# Mutating a minibinder against HPr

The target was the phosphocarrier protein HPr from Anatilimnocola.

Target sequence: MSETSAQRTVVVANTQGFHARPAHLFVKLAMSYKCKVQIRKGNQVIDGKSILDLLTLGAGNGTQLQLQATGADAEEAVEALAQLVEGGFGELNENGHEPAAN

Starting binder: SLARTLREIREVLEEYAAIGRFVEAELERRFPGIEESEGEGAEARRAEKRRLQRIARRSITENPPASLRRVLRRAQ

The two are predicted to dock like this:
Amino acid sequence: MSETSAQRTVVVANTQGFHARPAHLFVKLAMSYKCKVQIRKGNQVIDGKSILDLLTLGAGNGTQLQLQATGADAEEAVEALAQLVEGGFGELNENGHEPAAN
Amino acid sequence: SLARTLREIREVLEEYAAIGRFVEAELERRFPGIEESEGEGAEARRAEKRRLQRIARRSITENPPASLRRVLRRAQ
Repeated sequence: MSETSAQRTVVVANTQGFHARPAHLFVKLAMSYKCKVQIRKGNQVIDGKSILDLLTLGAGNGTQLQLQATGADAEEAVEALAQLVEGGFGELNENGHEPAAN
Repeated sequence: SLARTLREIREVLEEYAAIGRFVEAELERRFPGIEESEGEGAEARRAEKRRLQRIARRSITENPPASLRRVLRRAQ
């Protein structure tokens, strides 16, 4: 098995940031890949397959994160996870903004 | 309509229940059998488990979905 490494910098796009629902979505997607997944926020590195780590990360709107993966499906994983984060975890409309709260 | 509102509430509660189950499964994975554990450091590990439980509960309760917050505000 070859070991592939991939990484991509993303910015948290949804207004409420990386709260319980986004963390759950991220972990479920990350766990569907076999590679090791990590997230860097500044000097803090956490396990991207750990919902507890994600909930303690404190990544609000506008936070810059580096998604890192190592393993055979690393490139695929990073691309999918980056799209989830950049898409605001499904909380943004087609224009990149959250719908009105009403 | 009332029926749609109740359905939306049920869906949010089911989503939160799923998140809670996911958190509890990870806590059990990190701290297997900790309540029955003995020896040096067991109490410290139980305390760490409780700390993580509190953090998870706060993150869930302090950031409810916007749809639920709107429903709760209107019910006031």

Every structure and every change in binding described here was predicted by computation, not measured.

## Round 1: Ile19→Val, Val23→Glu

We began on the binder's first helix, where Ile19 rested against the target's Ala20 and His24, and Val23 grazed its Ile51, Leu52 and Leu55. Predicted affinity fell steeply, and the complex could not be modelled reliably. Placing a charge beside three greasy side chains was probably costly, though shortening residue 19 may also have hurt.

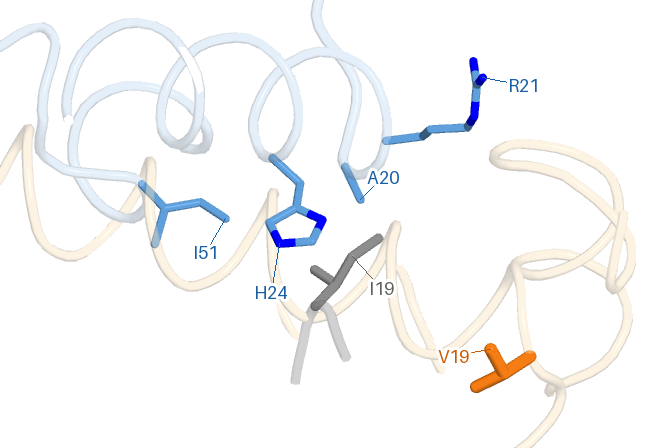
Ile19→Val laid onto the earlier pose, old side chain gray and new orange, with the target's Ala20, Arg21, His24 and Ile51 in blue. Each close-up shows one of several predicted models, with close polar atoms joined by dashes; the text counts only contacts that most of the models share.

## Round 2: Phe22→Tyr, Arg30→Glu

Phe22 lay across the target's His24, Val27, Lys28, Met31 and Ile51. Arg30 touched HPr's Leu52, hydrogen-bonded to Ser50 and paired with Asp53. Predicted affinity held level, so we kept the starting design. Tyrosine retained His24, Val27 and Ile51, while glutamate only brushed Leu52. Apparently the salt bridge was dispensable here.

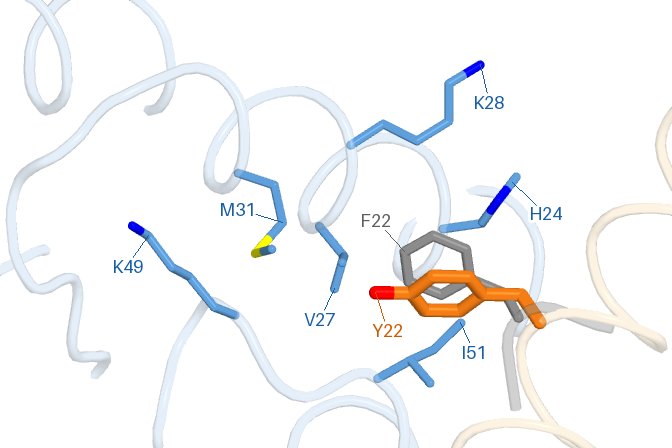
Phe22→Tyr beside the target's His24, Val27, Lys28, Met31 and Ile51.

## Round 3: Glu15→Lys, Ala18→Val, Glu26→Arg

Glu15 formed a salt bridge with the target's Arg21, and Ala18 skimmed its His24. Glu26 touched HPr's Leu52 and hydrogen-bonded to Ser50 and the Ile51 backbone. A large fall in predicted affinity followed, with no dependable binding arrangement. Lysine may have repelled Arg21, and arginine cannot accept hydrogen bonds as glutamate does.

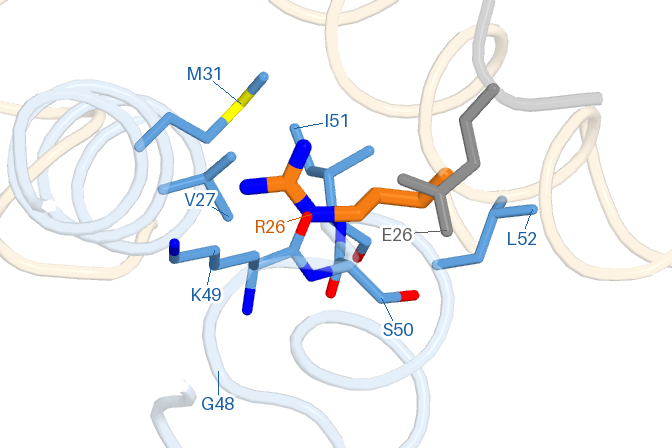
Glu26→Arg laid onto the earlier pose, near the target's Ser50, Ile51 and Leu52.

## Round 4: Gly20→Ala, Asn63→Ser

Gly20 had no regular partner on HPr, while Asn63, on the second helix, leaned against the target's His19. Predicted affinity rose, making this the best design so far. Ser63 lightly touched HPr's His19 and Ala20, and the binder's Tyr16 and Ile19 now reached its Arg21. The new alanine made no lasting contact but may have steadied its helix.

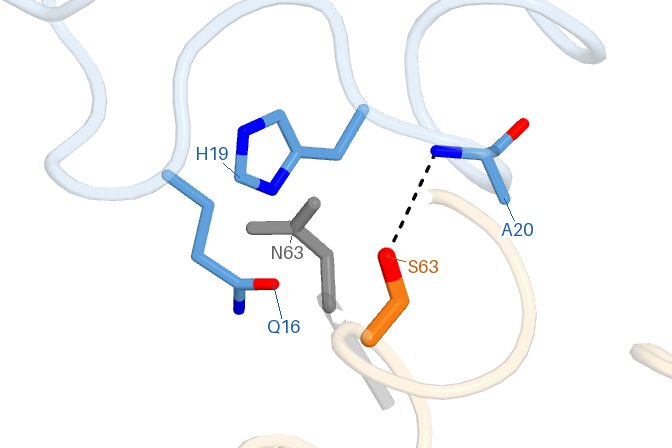
Asn63→Ser near the target's Gln16, His19 and Ala20.

## Round 5: Tyr16→Met, Phe22→Tyr

Tyr16 sat against the target's Arg21, and Phe22 against its His24, Val27, Met31 and Ile51. This pair lowered predicted affinity. Tyr22 kept only His24 and Ile51, and neither Met16 nor the binder's Ile19 held Arg21. Thinner packing in both places could explain the loss.

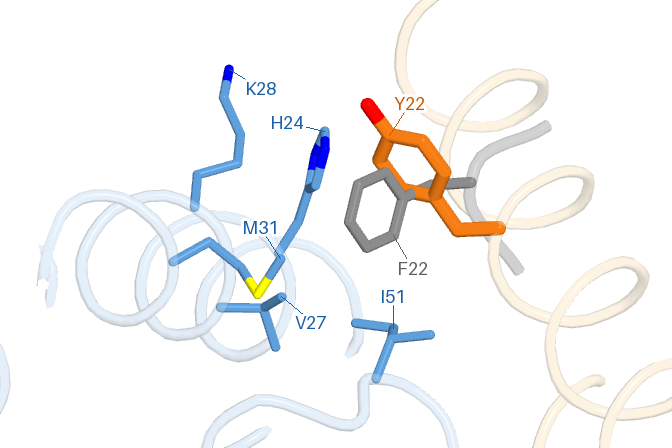
Phe22→Tyr with the target's His24, Val27, Met31 and Ile51.

## Round 6: Pro65→Leu, Ala66→Leu

On the second helix, Pro65 made no consistent contact and Ala66 just reached the target's Gln16. Up went predicted affinity, and we carried both mutations forward. Leu66 settled against Gln16, and the binder's Ser63 against HPr's His19. Leu65 stayed off the target, but replacing proline may have helped the helix.

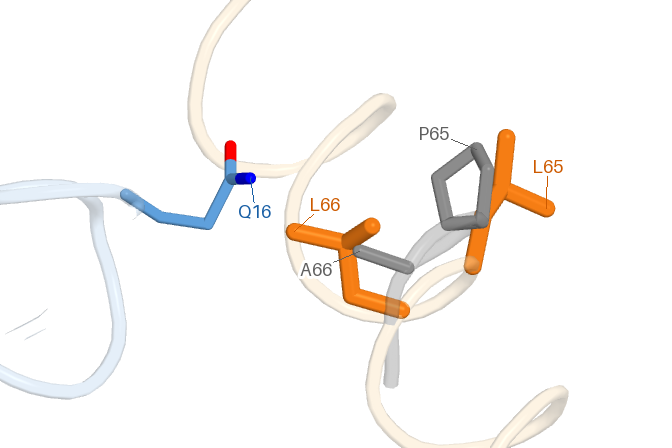
Ala66→Leu and Pro65→Leu, with the target's Gln16.

## Round 7: Leu27→Phe, Ser59→Tyr, Leu66→Thr

Leu27 touched the target's Leu52, Ser59 hydrogen-bonded to its Ala20 backbone, and Leu66 met its Gln16. Predicted affinity fell. Phe27 kept Leu52, Tyr59 traded the hydrogen bond for contact with HPr's His19 and Leu55, and Thr66 scarcely reached Gln16. Perhaps the added bulk could not repay those losses.

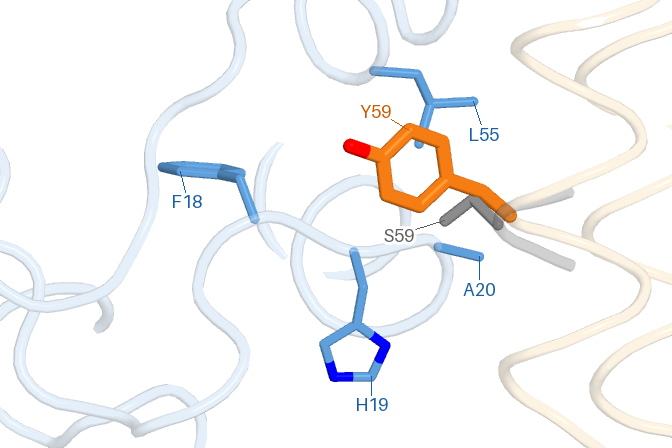
Ser59→Tyr among the target's Phe18, His19, Ala20 and Leu55.

## Round 8: Tyr16→His, Leu66→Ala, Arg70→Ala

These three residues contacted the target's Arg21, Gln16 and Glu94, respectively. Predicted affinity hardly moved, and the round 6 design stayed. The first two contacts faded and the third vanished, suggesting that none was essential and that Leu66 might not explain the earlier gain.

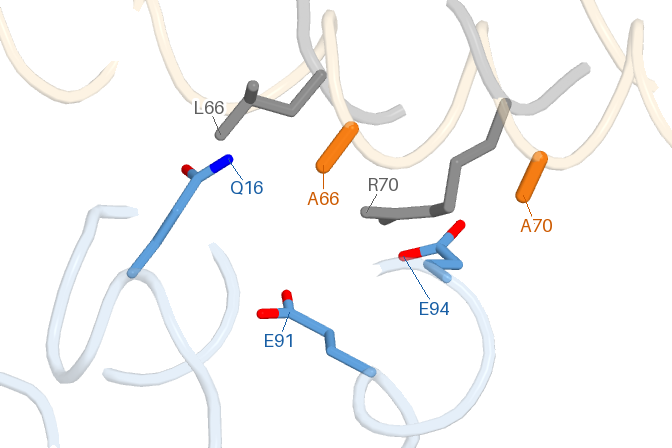
Leu66→Ala and Arg70→Ala, with the target's Gln16, Glu91 and Glu94.

## Round 9: Ile19→Val, Glu26→Gln, Arg70→Met

Ile19 spanned the target's Ala20, Arg21 and His24, Glu26 bonded to its Ser50 and Ile51 backbone, and Arg70 touched its Glu94. The result was a fall in predicted affinity. Val19 held only His24. Gln26 bonded to HPr's Lys49 and Ile51 backbones but lost the Ser50 bond, and Met70 grazed its Pro99. The first two changes seemed the likelier causes.

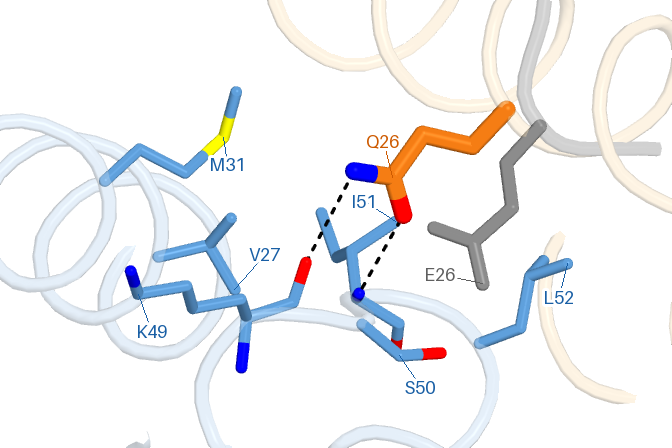
Glu26→Gln near the target's Lys49, Ser50, Ile51 and Leu52.

## Round 10: Arg30→Tyr, Ala56→Trp, Ser63→Tyr

Arg30 engaged the target's Ser50, Leu52 and Asp53, Ala56 brushed its Leu55, and Ser63 hydrogen-bonded to its His19. Predicted affinity dropped sharply. Trp56 pressed against Leu55, but Tyr30 lost the salt bridge, Tyr63 lost the hydrogen bond, and the binder's Glu26 lost both its bonds. Three large rings may have shifted the binder out of place.

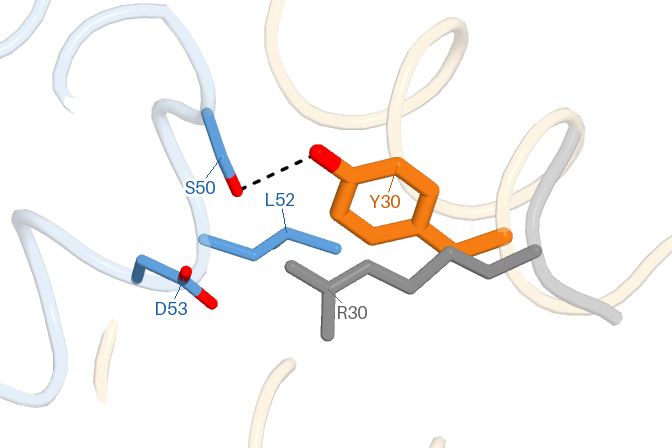
Arg30→Tyr beside the target's Ser50, Leu52 and Asp53.

## Round 11: Ala18→Glu, Arg70→Ser

Ala18 had no steady partner, and Arg70 lay against the target's Glu94. Predicted affinity was essentially unchanged, so neither mutation was kept. Glu18 touched HPr's His24 and formed a salt bridge with its Lys28, while Ser70 lost contact. Exposed salt bridges often add little, because water competes for both charges.

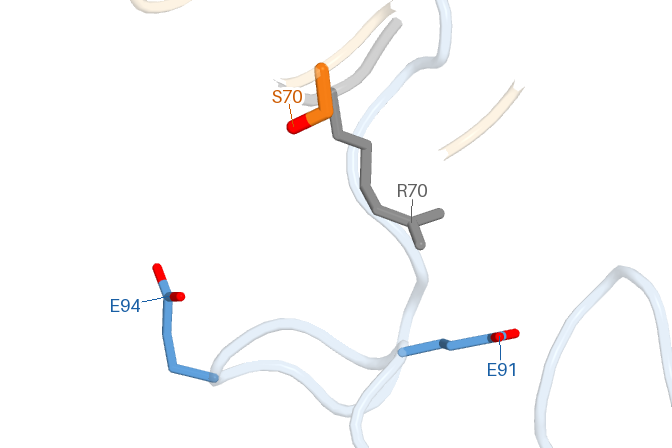
Arg70→Ser, with the target's Glu91 and Glu94.

## Round 12: Ile19→Val, Ile55→Tyr, Ser67→Tyr

Ile19 covered the target's Ala20, Arg21 and His24, Ile55 met its Leu55, and Ser67 skimmed its Arg21. Here predicted affinity fell a long way. Val19 lost Arg21, Tyr55 moved to HPr's Thr56, and Tyr67 made only glancing contacts. Valine was again a suspect, though the tyrosines may have contributed.

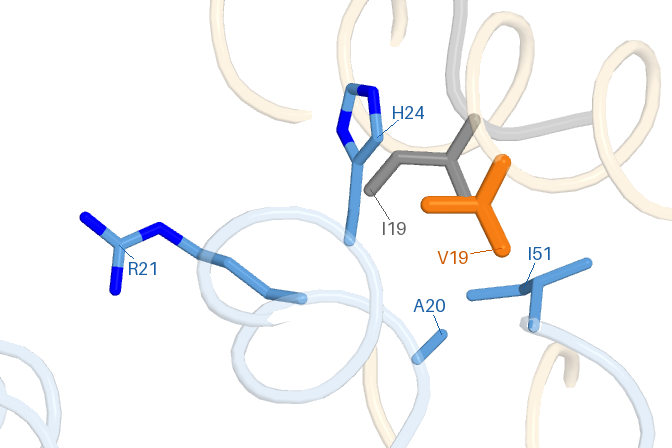
Ile19→Val near the target's Ala20, Arg21, His24 and Ile51.

## Round 13: Ile19→Asn, Arg30→Gln, Ser63→Asp

These mutations replaced Ile19 at the target's Ala20, Arg21 and His24, Arg30 at its Ser50, Leu52 and Asp53, and Ser63 at its His19. Predicted affinity plunged, and no trustworthy complex emerged. Polar asparagine probably suited the snug site at 19 poorly, but the three effects could not be separated.

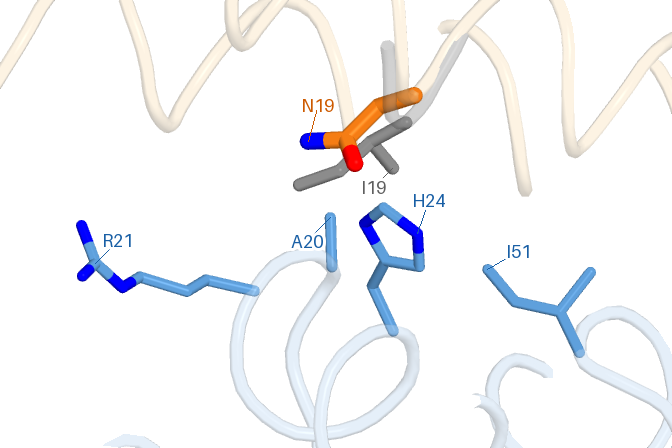
Ile19→Asn, with the target's Ala20, Arg21, His24 and Ile51.

## Round 14: Glu15→Leu, Phe22→Gln

Glu15 paired with the target's Arg21, and Phe22 covered its His24, Val27, Met31 and Ile51. Predicted affinity declined. Leu15 turned to His24, Gln22 only grazed His24 and Ile51, and the binder's Tyr16 and Ile19 lost Arg21. A polar amide may have been a poor match for this largely hydrophobic patch.

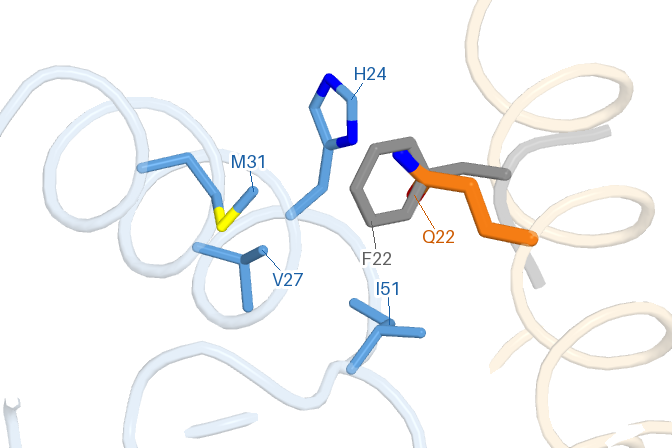
Phe22→Gln facing the target's His24, Val27, Met31 and Ile51.

## Round 15: Ala18→Glu, Thr61→Arg, Pro64→Leu

None of the three original residues touched HPr consistently. Predicted affinity rose, and this became the best design so far. Glu18 again met the target's His24 and Lys28, and the binder's Ile60 gained HPr's Ala20. Arg61 and Leu64 stayed off the target. Since Glu18 had brought no net gain in round 11, removing another helix proline may have mattered.

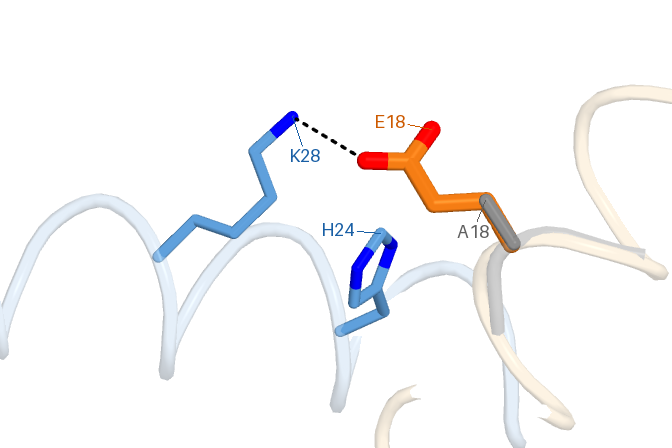
Ala18→Glu beside the target's His24 and Lys28.

## Round 16: Phe22→Val, Leu64→Met

Phe22 contacted the target's His24, Val27, Lys28, Met31 and Ile51, while Leu64 had no partner. Predicted affinity stayed about the same, and we kept the round 15 design. Met64 also stayed clear, Val22 merely brushed His24 and Ile51, and the binder's Glu18 lost its salt bridge. The contacts did not explain this tolerance.

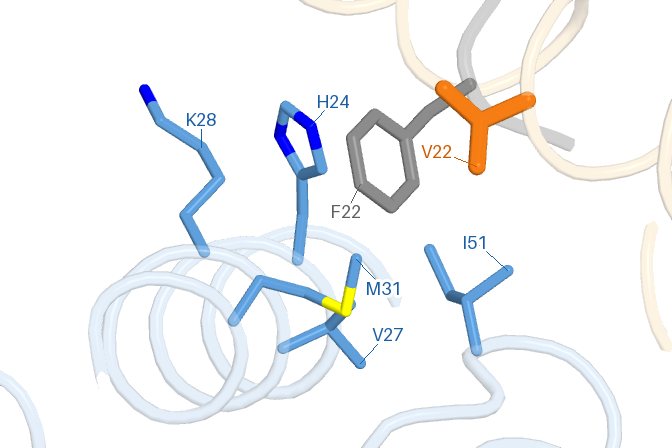
Phe22→Val with the target's His24, Val27, Lys28, Met31 and Ile51.

## Round 17: Glu15→Gln, Phe22→Met

Glu15 held the target's Arg21, and Phe22 the same broad patch. No real change in predicted affinity resulted, and neither mutation was retained. Gln15 hydrogen-bonded to HPr's His24, and Met22 rested against its His24 and Ile51. Evidently neither the salt bridge nor the ring was indispensable.

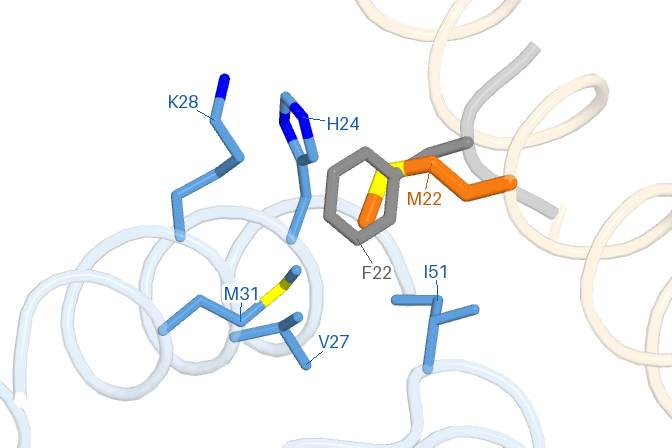
Phe22→Met near the target's His24, Val27, Lys28, Met31 and Ile51.

## Round 18: Ile19→Ser, Phe22→Tyr

Ile19 touched the target's Ala20, Arg21 and His24, with Phe22 alongside, reaching from His24 to Met31 and Ile51. Predicted affinity fell heavily. Ser19 hydrogen-bonded to His24 but lost Ala20 and Arg21, while Tyr22 lost only Met31. With tyrosine tolerated in round 2, suspicion fell mainly on serine.

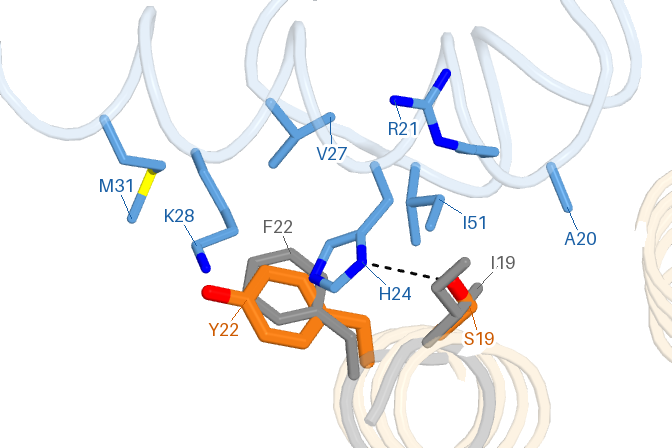
Phe22→Tyr and Ile19→Ser, with the target's Ala20, Arg21, His24, Val27 and Ile51.

## What HPr wants from a binder

The best design overall came from round 15, with a confidently modelled interface and predicted affinity far above the start. It carried Ala18→Glu, Gly20→Ala, Thr61→Arg, Asn63→Ser, Pro64→Leu, Pro65→Leu and Ala66→Leu.

Final binder: SLARTLREIREVLEEYAEIARFVEAELERRFPGIEESEGEGAEARRAEKRRLQRIARRSIRESLLLSLRRVLRRAQ

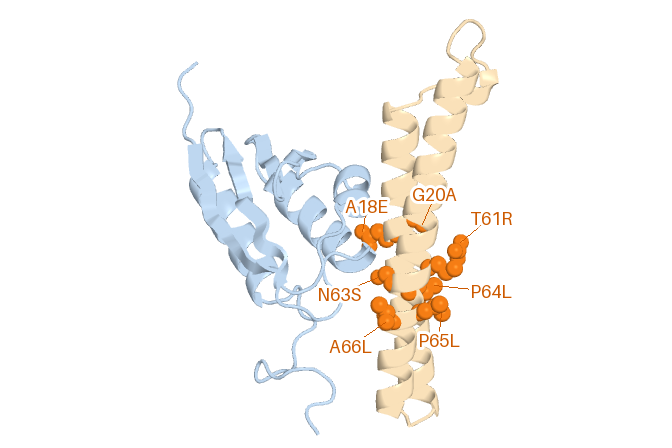
The final complex, target pale blue and binder pale orange, with side chains that differ from the start as orange spheres.

So what did the predictions favor? On the first helix, they favored isoleucine at 19, against the target's Ala20, Arg21 and His24. Every variant replacing it fared worse, though always alongside other mutations. They also favored Glu26, bonded to HPr's Ser50 and Ile51 backbone, with hydrophobic Val23 and Leu27 against its Ile51 and Leu52. Phenylalanine at 22 covered the most target residues, but valine and methionine were tolerated. The salt bridges from binder positions 15, 18 and 30 looked individually optional.

On the second helix, the predictions favored a small serine at 63 beside the target's His19, with Ile55 and Ile60 against its Thr56 and Ala20. Each gain included replacing a helical glycine or proline away from the interface, so helix stability may have counted alongside contacts. The changes to avoid, judging from these combined mutations, were smaller or polar residues at 19, a charge at 23, positive charges at 15 and 26, and several bulky rings added at once.